# Interface swaps in a minibinder against a Paenibacillus response regulator

Target, a Paenibacillus response regulator (possibly a single domain): MEAGIHREFPTMSKKINENINVALVDRDSEWCCRFAKLLETETDIHLINTSATKEEAVRASLQLDVDVVVVNATLQPSGCDGLDATKDILAKKDVPVITVASSADPEVIVEAITVGAVNFISKADM

Starting binder, 69 residues: DAERYARIFFRFFRIFYSALDPEQRRRFARGVEDNFEIYMRYFRENGASPERRAAYERFYAEMRDFVER

Modelled complex:
């Protein structure tokens, strides 16, 4: 009996995807490159889209099979455009959203929570 | 689906954390802990679905256990 190693036993009768498709929302091309390289060692994670604007991010999230969205909370120097994108995405799709930002501003963290993002990840801690 | 969300969040935490040097790791983990406290205060003051709260609590527990090893 191969309970833990049954070849065709779908332990995944509730889960079928072995792959995680990632959409990144950020204008910082250098950071986007570092993010993409960080994922290269993860054979089951695929960066399938990078968007620089709210409109692009919403469109991609709806058109592509996205499993998680990673969003820069501040797509503009003086705003929280990424959090607006998060709000718009979550209004249309049930998908986990991870936020990143250049600073650990508590006001940005609270705003991320209120729009439905999960966990603020500061780019400064990177 | 709290379990799936927690698993994805923890997966990305590990990816970011593992790419850092020891001092950066400590700051990164502290930041996540601070965020958790903010999340729990927000949920307490505003209410949250049991699923959303459970996802955050599960992720945080996994993160703490991972960091302590």
């Amino acid at each position: 009996m191969e309970a833990g190693i049954h070849r065709e036993f779908p332990t995944m009768s509730k889960k079928i995807n072995e792959n995680i498709n990632v959409a990144l929302v950020d204008r910082d091309s250098e950071w986007c490159c570092r993010f993409a390289k960080l994922l290269e060692t993860e054979t089951d994670i695929h960066l399938i889209n990078t968007s620089a604007t709210k409109e692009e991010a919403v469109r991609a999230s709806l058109q592509l099979d996205v499993d998680v969205v990673v969003v820069n909370a501040t797509l503009q120097p003086s705003g929280c455009d990424g959090l607006d994108a998060t709000k718009d995405i979550l209004a249309k799709k049930d998908v986990p959203v991870i936020t990143v930002a250049s600073s650990a501003d508590p006001e940005v963290i609270v705003e991320a929570i209120t729009v439905g993002a999960v966990n603020f990840i500061s780019k400064a801690d990177m | 689906d709290a379990e799936r969300y927690a698993r994805i969040f923890f997966r990305f935490f590990r990816i970011f954390y593992s790419a850092l040097d020891p001092e950066q790791r400590r700051r990164f983990a502290r930041g996540v802990e601070d965020n958790f406290e903010i999340y729990m205060r927000y949920f307490r003051e505003n209410g949250a679905s049991p699923e959303r709260r459970a996802a955050y609590e599960r992720f945080y527990a996994e993160m703490r256990d991972f960091v302590e090893r």

Binder helix 1 lies across a hydrophobic target surface that includes V68, P96, I98 and I121, bordered by acidic E42, D44, D67 and D94. Helix 2 reaches target I109, I113 and T114, while helix 3 hydrogen-bonds to nearby target backbone. All structures and binding effects here come from computation, not measurement. Each variant is built on the running best, initially the starting binder, and compared with it.

## 1. F28Y

Binder F28, in helix 2, rests against target I121. Swapping it for tyrosine leaves predicted binding essentially unchanged. Y28 keeps that contact and its hydroxyl finds no partner, so it appears to add little in this setting. The swap is not kept.

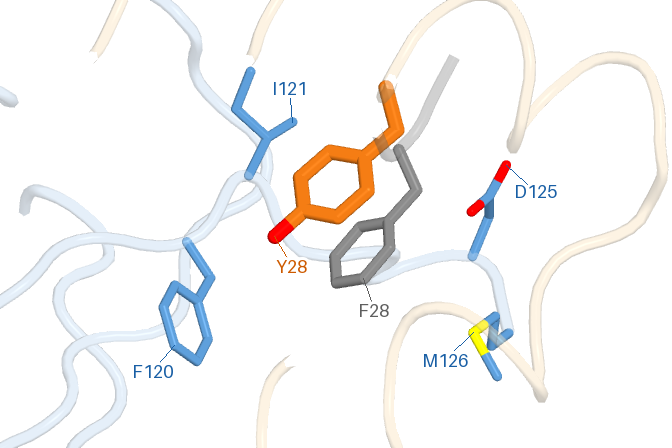
F28Y near target I121, D125 and M126, with the old side chain gray, the new one orange and target residues blue. Dashes in these pictures mark polar contacts in a single prediction; the description keeps to bonds found in a majority of the models.

## 2. Q24F, R27K and F59A

In binder helix 2, Q24 grazes target D125 and M126, and R27 grazes D125; F59 in helix 3 has no consistent contact. With all three swapped, the modelled interface deteriorates. K27 forms a salt bridge with target D125, but F24 and A59 engage nothing steadily, and binder I8 and F9 lose target P96. Looser helix 1 packing may outweigh the new charge pair, though no single swap can be blamed.

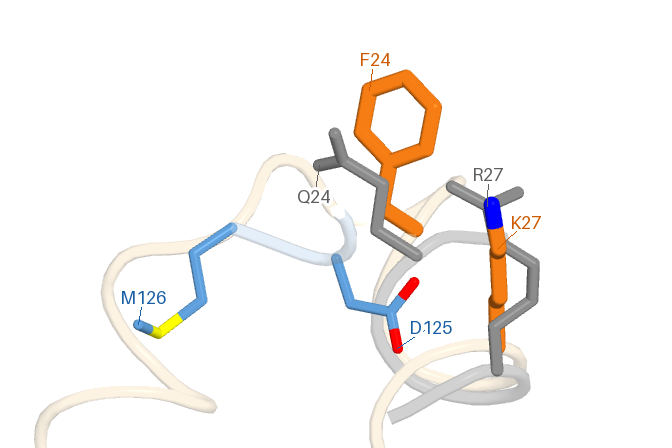
R27K and Q24F beside target D125 and M126.

## 3. Y5F

Binder Y5, in helix 1, lies along target D94, V95 and P96, hydrogen-bonding to D94 and the V95 backbone. Removing its hydroxyl has no appreciable effect on predicted affinity. F5 retains the packing without the hydrogen bonds, suggesting that they bring little net benefit. The starting binder remains the running best.

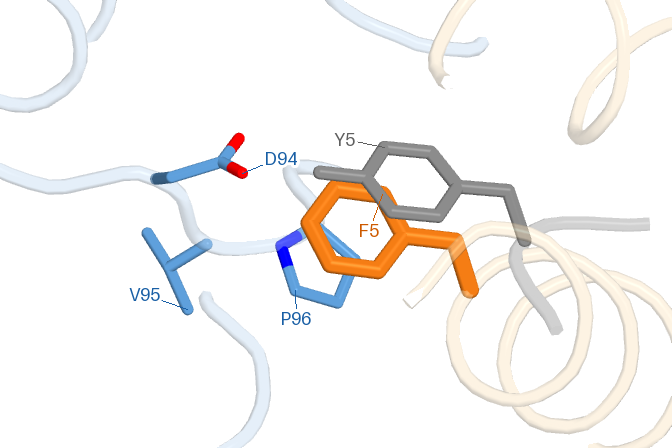
Y5F against target D94, V95 and P96.

## 4. F12S, F16W and Y39L

In binder helix 1, F12 contacts target V22, I45, V68 and I98, and F16 contacts target F35, L38, I121 and M126. Binder Y39, in helix 2, meets target I113, V118 and the N119 backbone. The combination is predicted to destabilize the complex severely. The binder cannot be placed reliably, so its new contacts are unknown. Introducing a small polar residue and a bulkier ring while removing a hydrogen-bonding tyrosine plausibly disrupts the hydrophobic fit, but the effects cannot be separated.

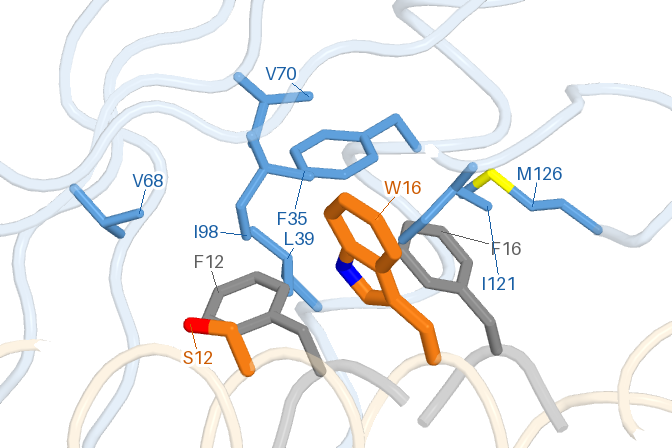
F16W and F12S with target F35, V68, I98, I121 and M126.

## 5. Y5H

Histidine replaces binder Y5, the ring that packs and hydrogen-bonds along the target's D94–P96 loop. Predicted binding is stronger, and this variant becomes the running best. H5 keeps the loop packing and the D94 hydrogen bond and adds target V118, while binder F9 trades target P96 and V118 for N119 and I121. Since phenylalanine made no difference, the smaller polar ring may be what lets helix 1 settle more favorably.

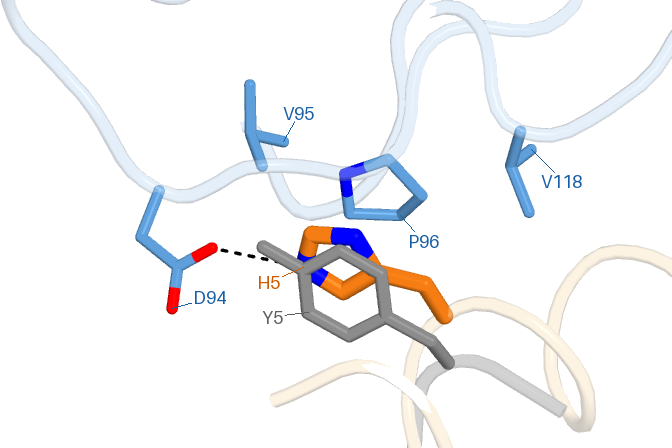
Y5H among target D94, V95, P96 and V118.

## 6. F12L

Binder F12 now sits among target V22, F35, V68 and I98. Leucine here brings a large predicted loss. L12 reaches only target V68, and binder H5 loses its hydrogen bond to D94. With these neighbors, the smaller side chain probably leaves the hydrophobic patch underfilled.

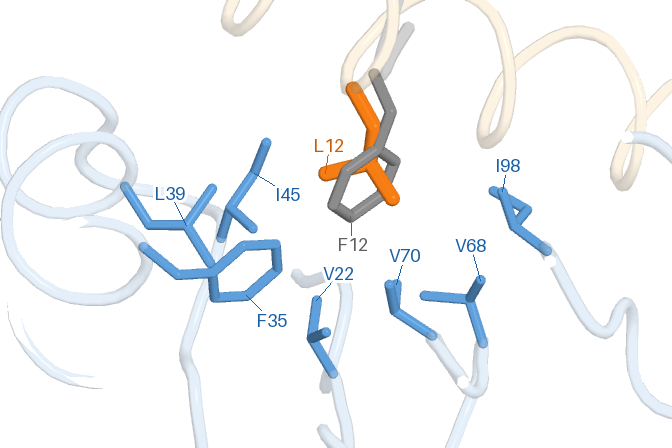
F12L with target V22, F35, V68 and I98.

## 7. F16Y

This swap adds a hydroxyl to binder F16, which touches target F35, L38, I121 and M126. It is expected to reduce affinity. Y16 hydrogen-bonds to the target S122 backbone but keeps only I121 of its packing partners, and binder L20 and F28 both lose target M126. Accommodating the longer, more polar side chain seems to cost more than the bond returns.

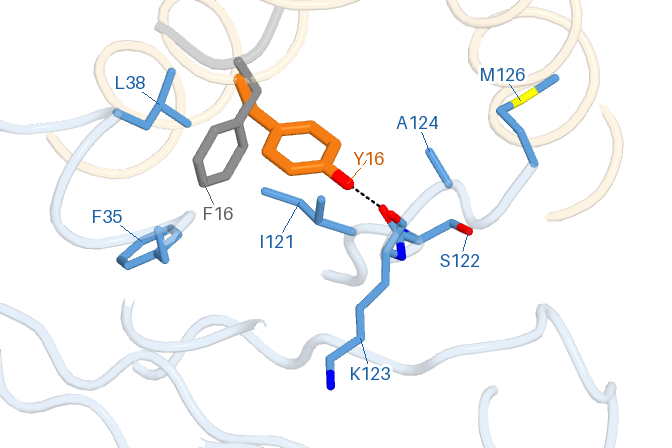
F16Y near target F35, L38, I121, S122 and M126.

## 8. I8F

Binder I8, in helix 1, fits against target V68 and P96. With phenylalanine, the modelled interface deteriorates sharply. F8 keeps P96 but contacts target I20 and D67 in place of V68. The ring may be too bulky for the original space and so be pushed toward the acidic rim.

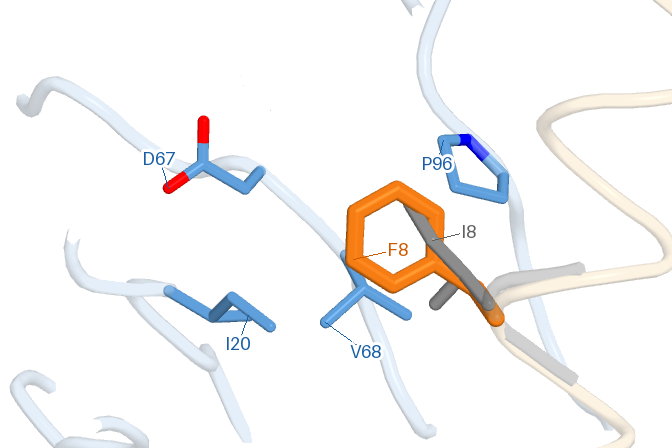
I8F beside target I20, D67, V68 and P96.

## 9. E62L

Binder E62, in helix 3, makes no lasting contact with the target. Predicted binding is about the same with leucine, and the swap is not carried forward. L62 also has no steady partner, which probably explains the indifference, although the binder shifts and some helix 1 contacts rearrange.

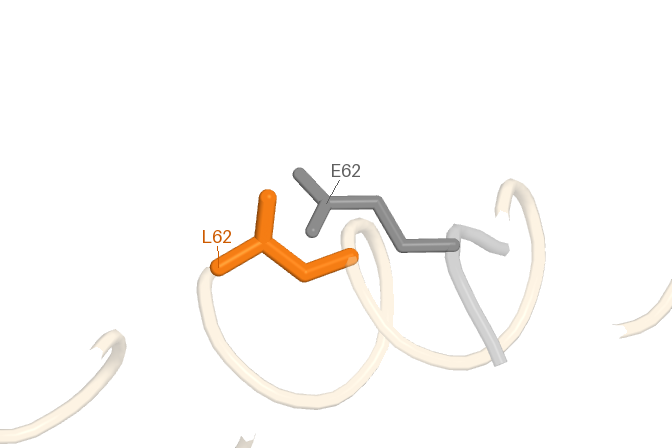
E62L, with no target residue close enough to be drawn.

## 10. R11N

Binder R11, in helix 1, forms salt bridges with target E42 and D44 and leans on I45. Asparagine makes predicted binding weaker. N11 keeps I45 but lacks the charge for either bridge, and binder H5 loses target D94 and V95. Binder R14 picks up E42, apparently without making up for a long, positive side chain at position 11.

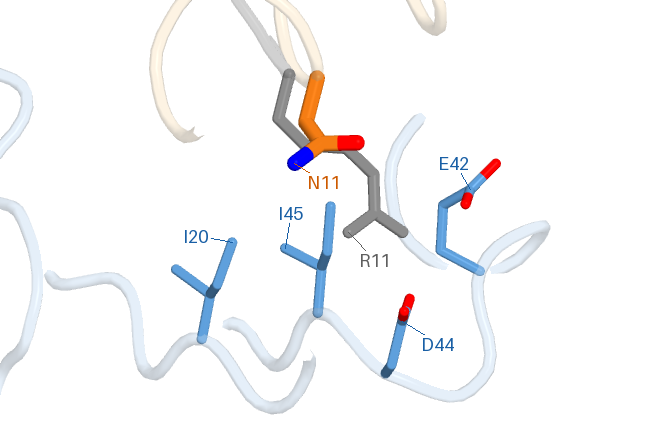
R11N near target E42, D44 and I45.

## 11. A6V, F9H and R52I

In binder helix 1, A6 brushes target V118, and F9 packs against target I98, N119 and I121. Binder R52, in helix 3, lightly contacts target I113, G116 and A117. Together the swaps are expected to reduce affinity greatly. H9 moves to target P96 and V118, while V6 and I52 hold no stable contacts. A polar ring may suit the surface around I98 poorly, but the other swaps could also be responsible.

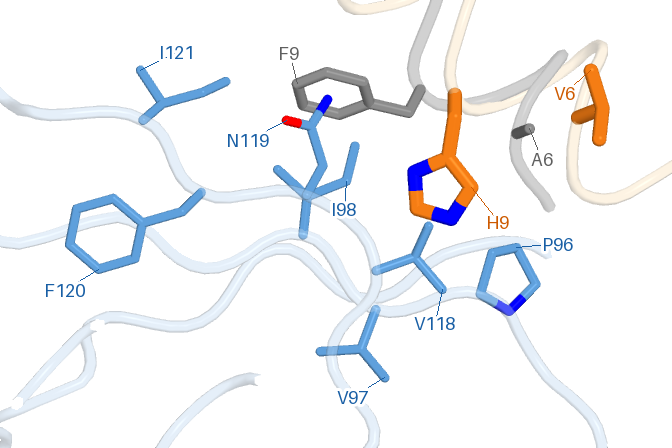
F9H and A6V with target P96, I98, V118, N119 and I121.

## 12. F28R

In the running best, binder F28 lies against target D125 and M126. Arginine is predicted to destabilize the complex. R28 gains a salt bridge to D125 and a hydrogen bond to the target F120 backbone, but gives up M126, and binder N35 loses its own bond to F120. The new polar contacts probably fail to repay the lost packing and bond.

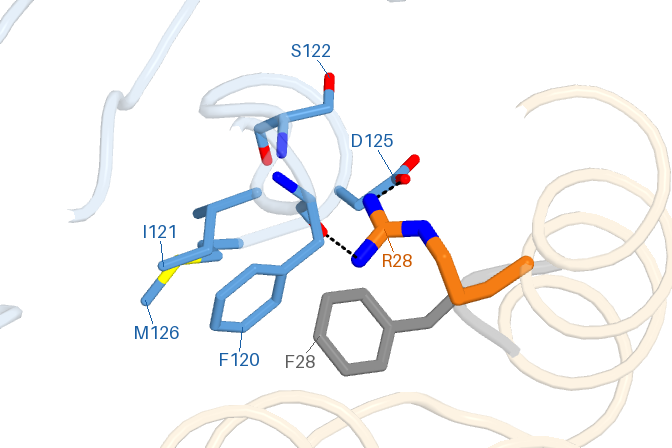
F28R beside target F120, D125 and M126.

## 13. F28Y

Tyrosine again replaces binder F28, now with H5 present and the old ring on target D125 and M126. Predicted binding is much weaker. Y28 contacts target I121 instead, and binder H5 loses its hydrogen bond to D94. In variant 1 the ring already sat on I121; here the same swap displaces it from M126, which may explain the different outcome.

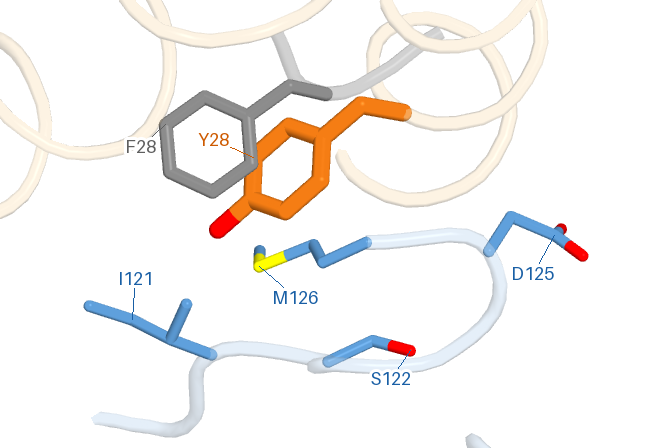
F28Y near target I121, D125 and M126.

## 14. F9V, F16A and I38L

Binder F9 contacts target I98, N119 and I121, and binder F16 contacts target F35, L38, I121 and M126. Binder I38, in helix 2, touches target I109. The modelled interface improves, and all three swaps join the running best.

V9 retains I98 and N119, A16 only skims target L38 and M126, and binder L38 spreads across target P106, I109 and V110. Binder R4 regains a salt bridge with target D67, while H5 loses its hydrogen bond to D94. Removing two large rings may let helix 1 reseat, although no swap can be credited individually.

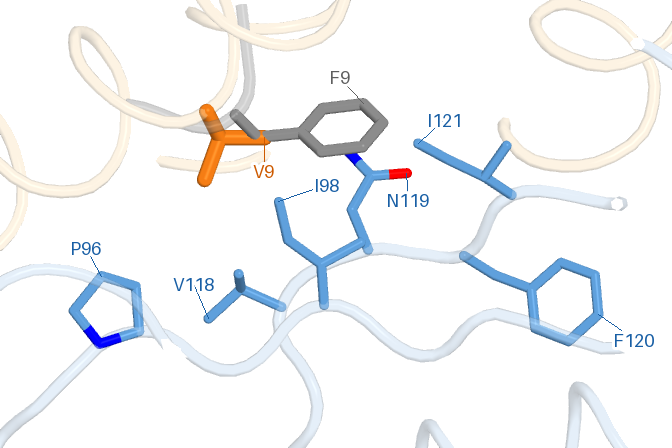
F9V with target I98, N119 and I121.

## 15. F28N

Binder F28 still covers target D125 and M126. A large predicted loss follows its replacement by asparagine. N28 touches and hydrogen-bonds to D125 but no longer reaches M126. As with arginine, a polar link to the aspartate seems a poor substitute for nonpolar contact with the methionine.

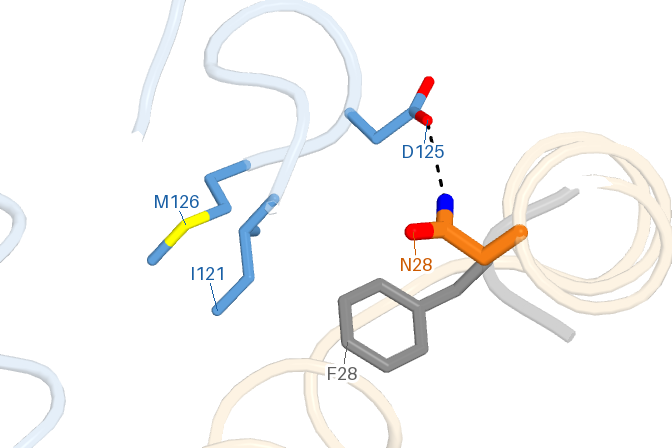
F28N beside target I121, D125 and M126.

## 16. L38A

Alanine truncates binder L38, which spans target P106, I109 and V110. Predicted affinity holds roughly level, and the running best keeps leucine. A38 makes only glancing contact with target I109 and I113. Either the leucine packing contributes little, or new contacts elsewhere, such as binder V9 with target P96, compensate.

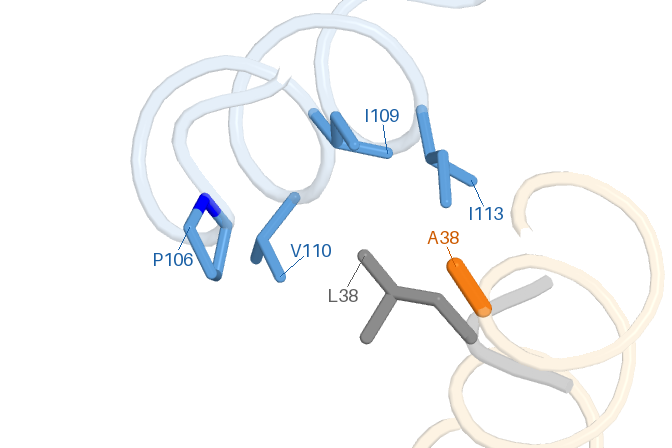
L38A facing target P106, I109, V110 and I113.

## 17. F12L

Leucine again replaces binder F12, which is now flanked by V9 and A16 and touches target F35, L39, V70, I98 and I121. The swap is expected to enhance affinity and is kept. L12 contacts only target V68, just as in variant 6, so the contacts do not explain the reversal. Possibly the smaller neighbors allow helix 1 to sit in a way that suits leucine.

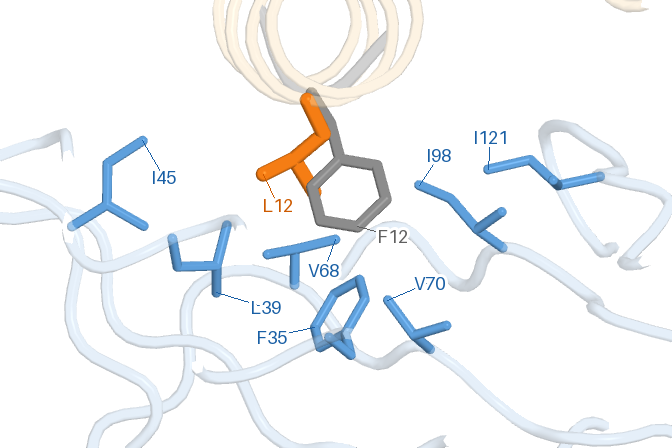
F12L among target F35, L39, V68, V70, I98 and I121.

## The resulting design

Variant 17 is the overall best. It carries Y5H, F9V, F12L, F16A and I38L, its interface is modelled with confidence, and its predicted binding is much stronger than that of the starting binder.

Final sequence: DAERHARIVFRLFRIAYSALDPEQRRRFARGVEDNFELYMRYFRENGASPERRAAYERFYAEMRDFVER

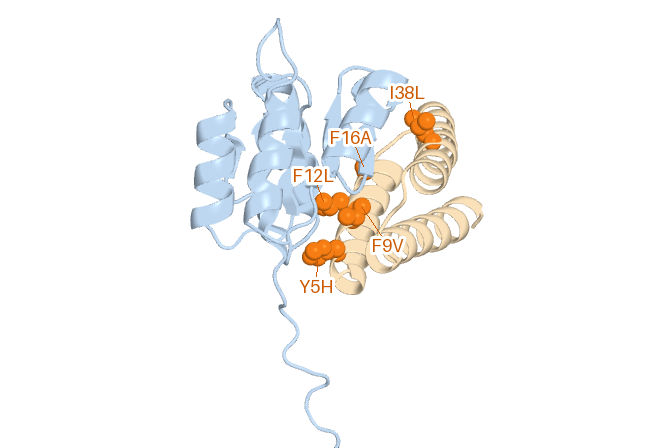
The final complex, with the target pale blue, the binder pale orange and side chains that differ from the start as orange spheres.

## What the target wants from a binder

The predictions favor a helix 1 with a hydrophobic center and positively charged flanks. Binder I8, V9, L12 and F13 cover target I20, V68, I98, N119 and I121, while binder R4 pairs with target D67 and R11 with target E42 and D44. Histidine is preferred over tyrosine at binder position 5, against the target's D94–P96 loop. Sizes at binder positions 9, 12 and 16 appear best chosen together, since leucine at 12 is favored only after F9V, F16A and I38L are in place.

In helix 2, the predictions favor phenylalanine at position 28, against target D125 and M126, whereas position 38 accepts leucine or alanine. Binder Y39 and Y42 cover the surface around target I113, and binder N35, Y39 and helix 3 residue R52 hydrogen-bond to target backbone, though none of these is tested alone.

The models disfavor a bulky ring at binder position 8, a short neutral residue at 11, tyrosine at 16 and polar replacements at 28. In particular, they discourage gaining a hydrogen bond or salt bridge at the expense of hydrophobic packing on target M126.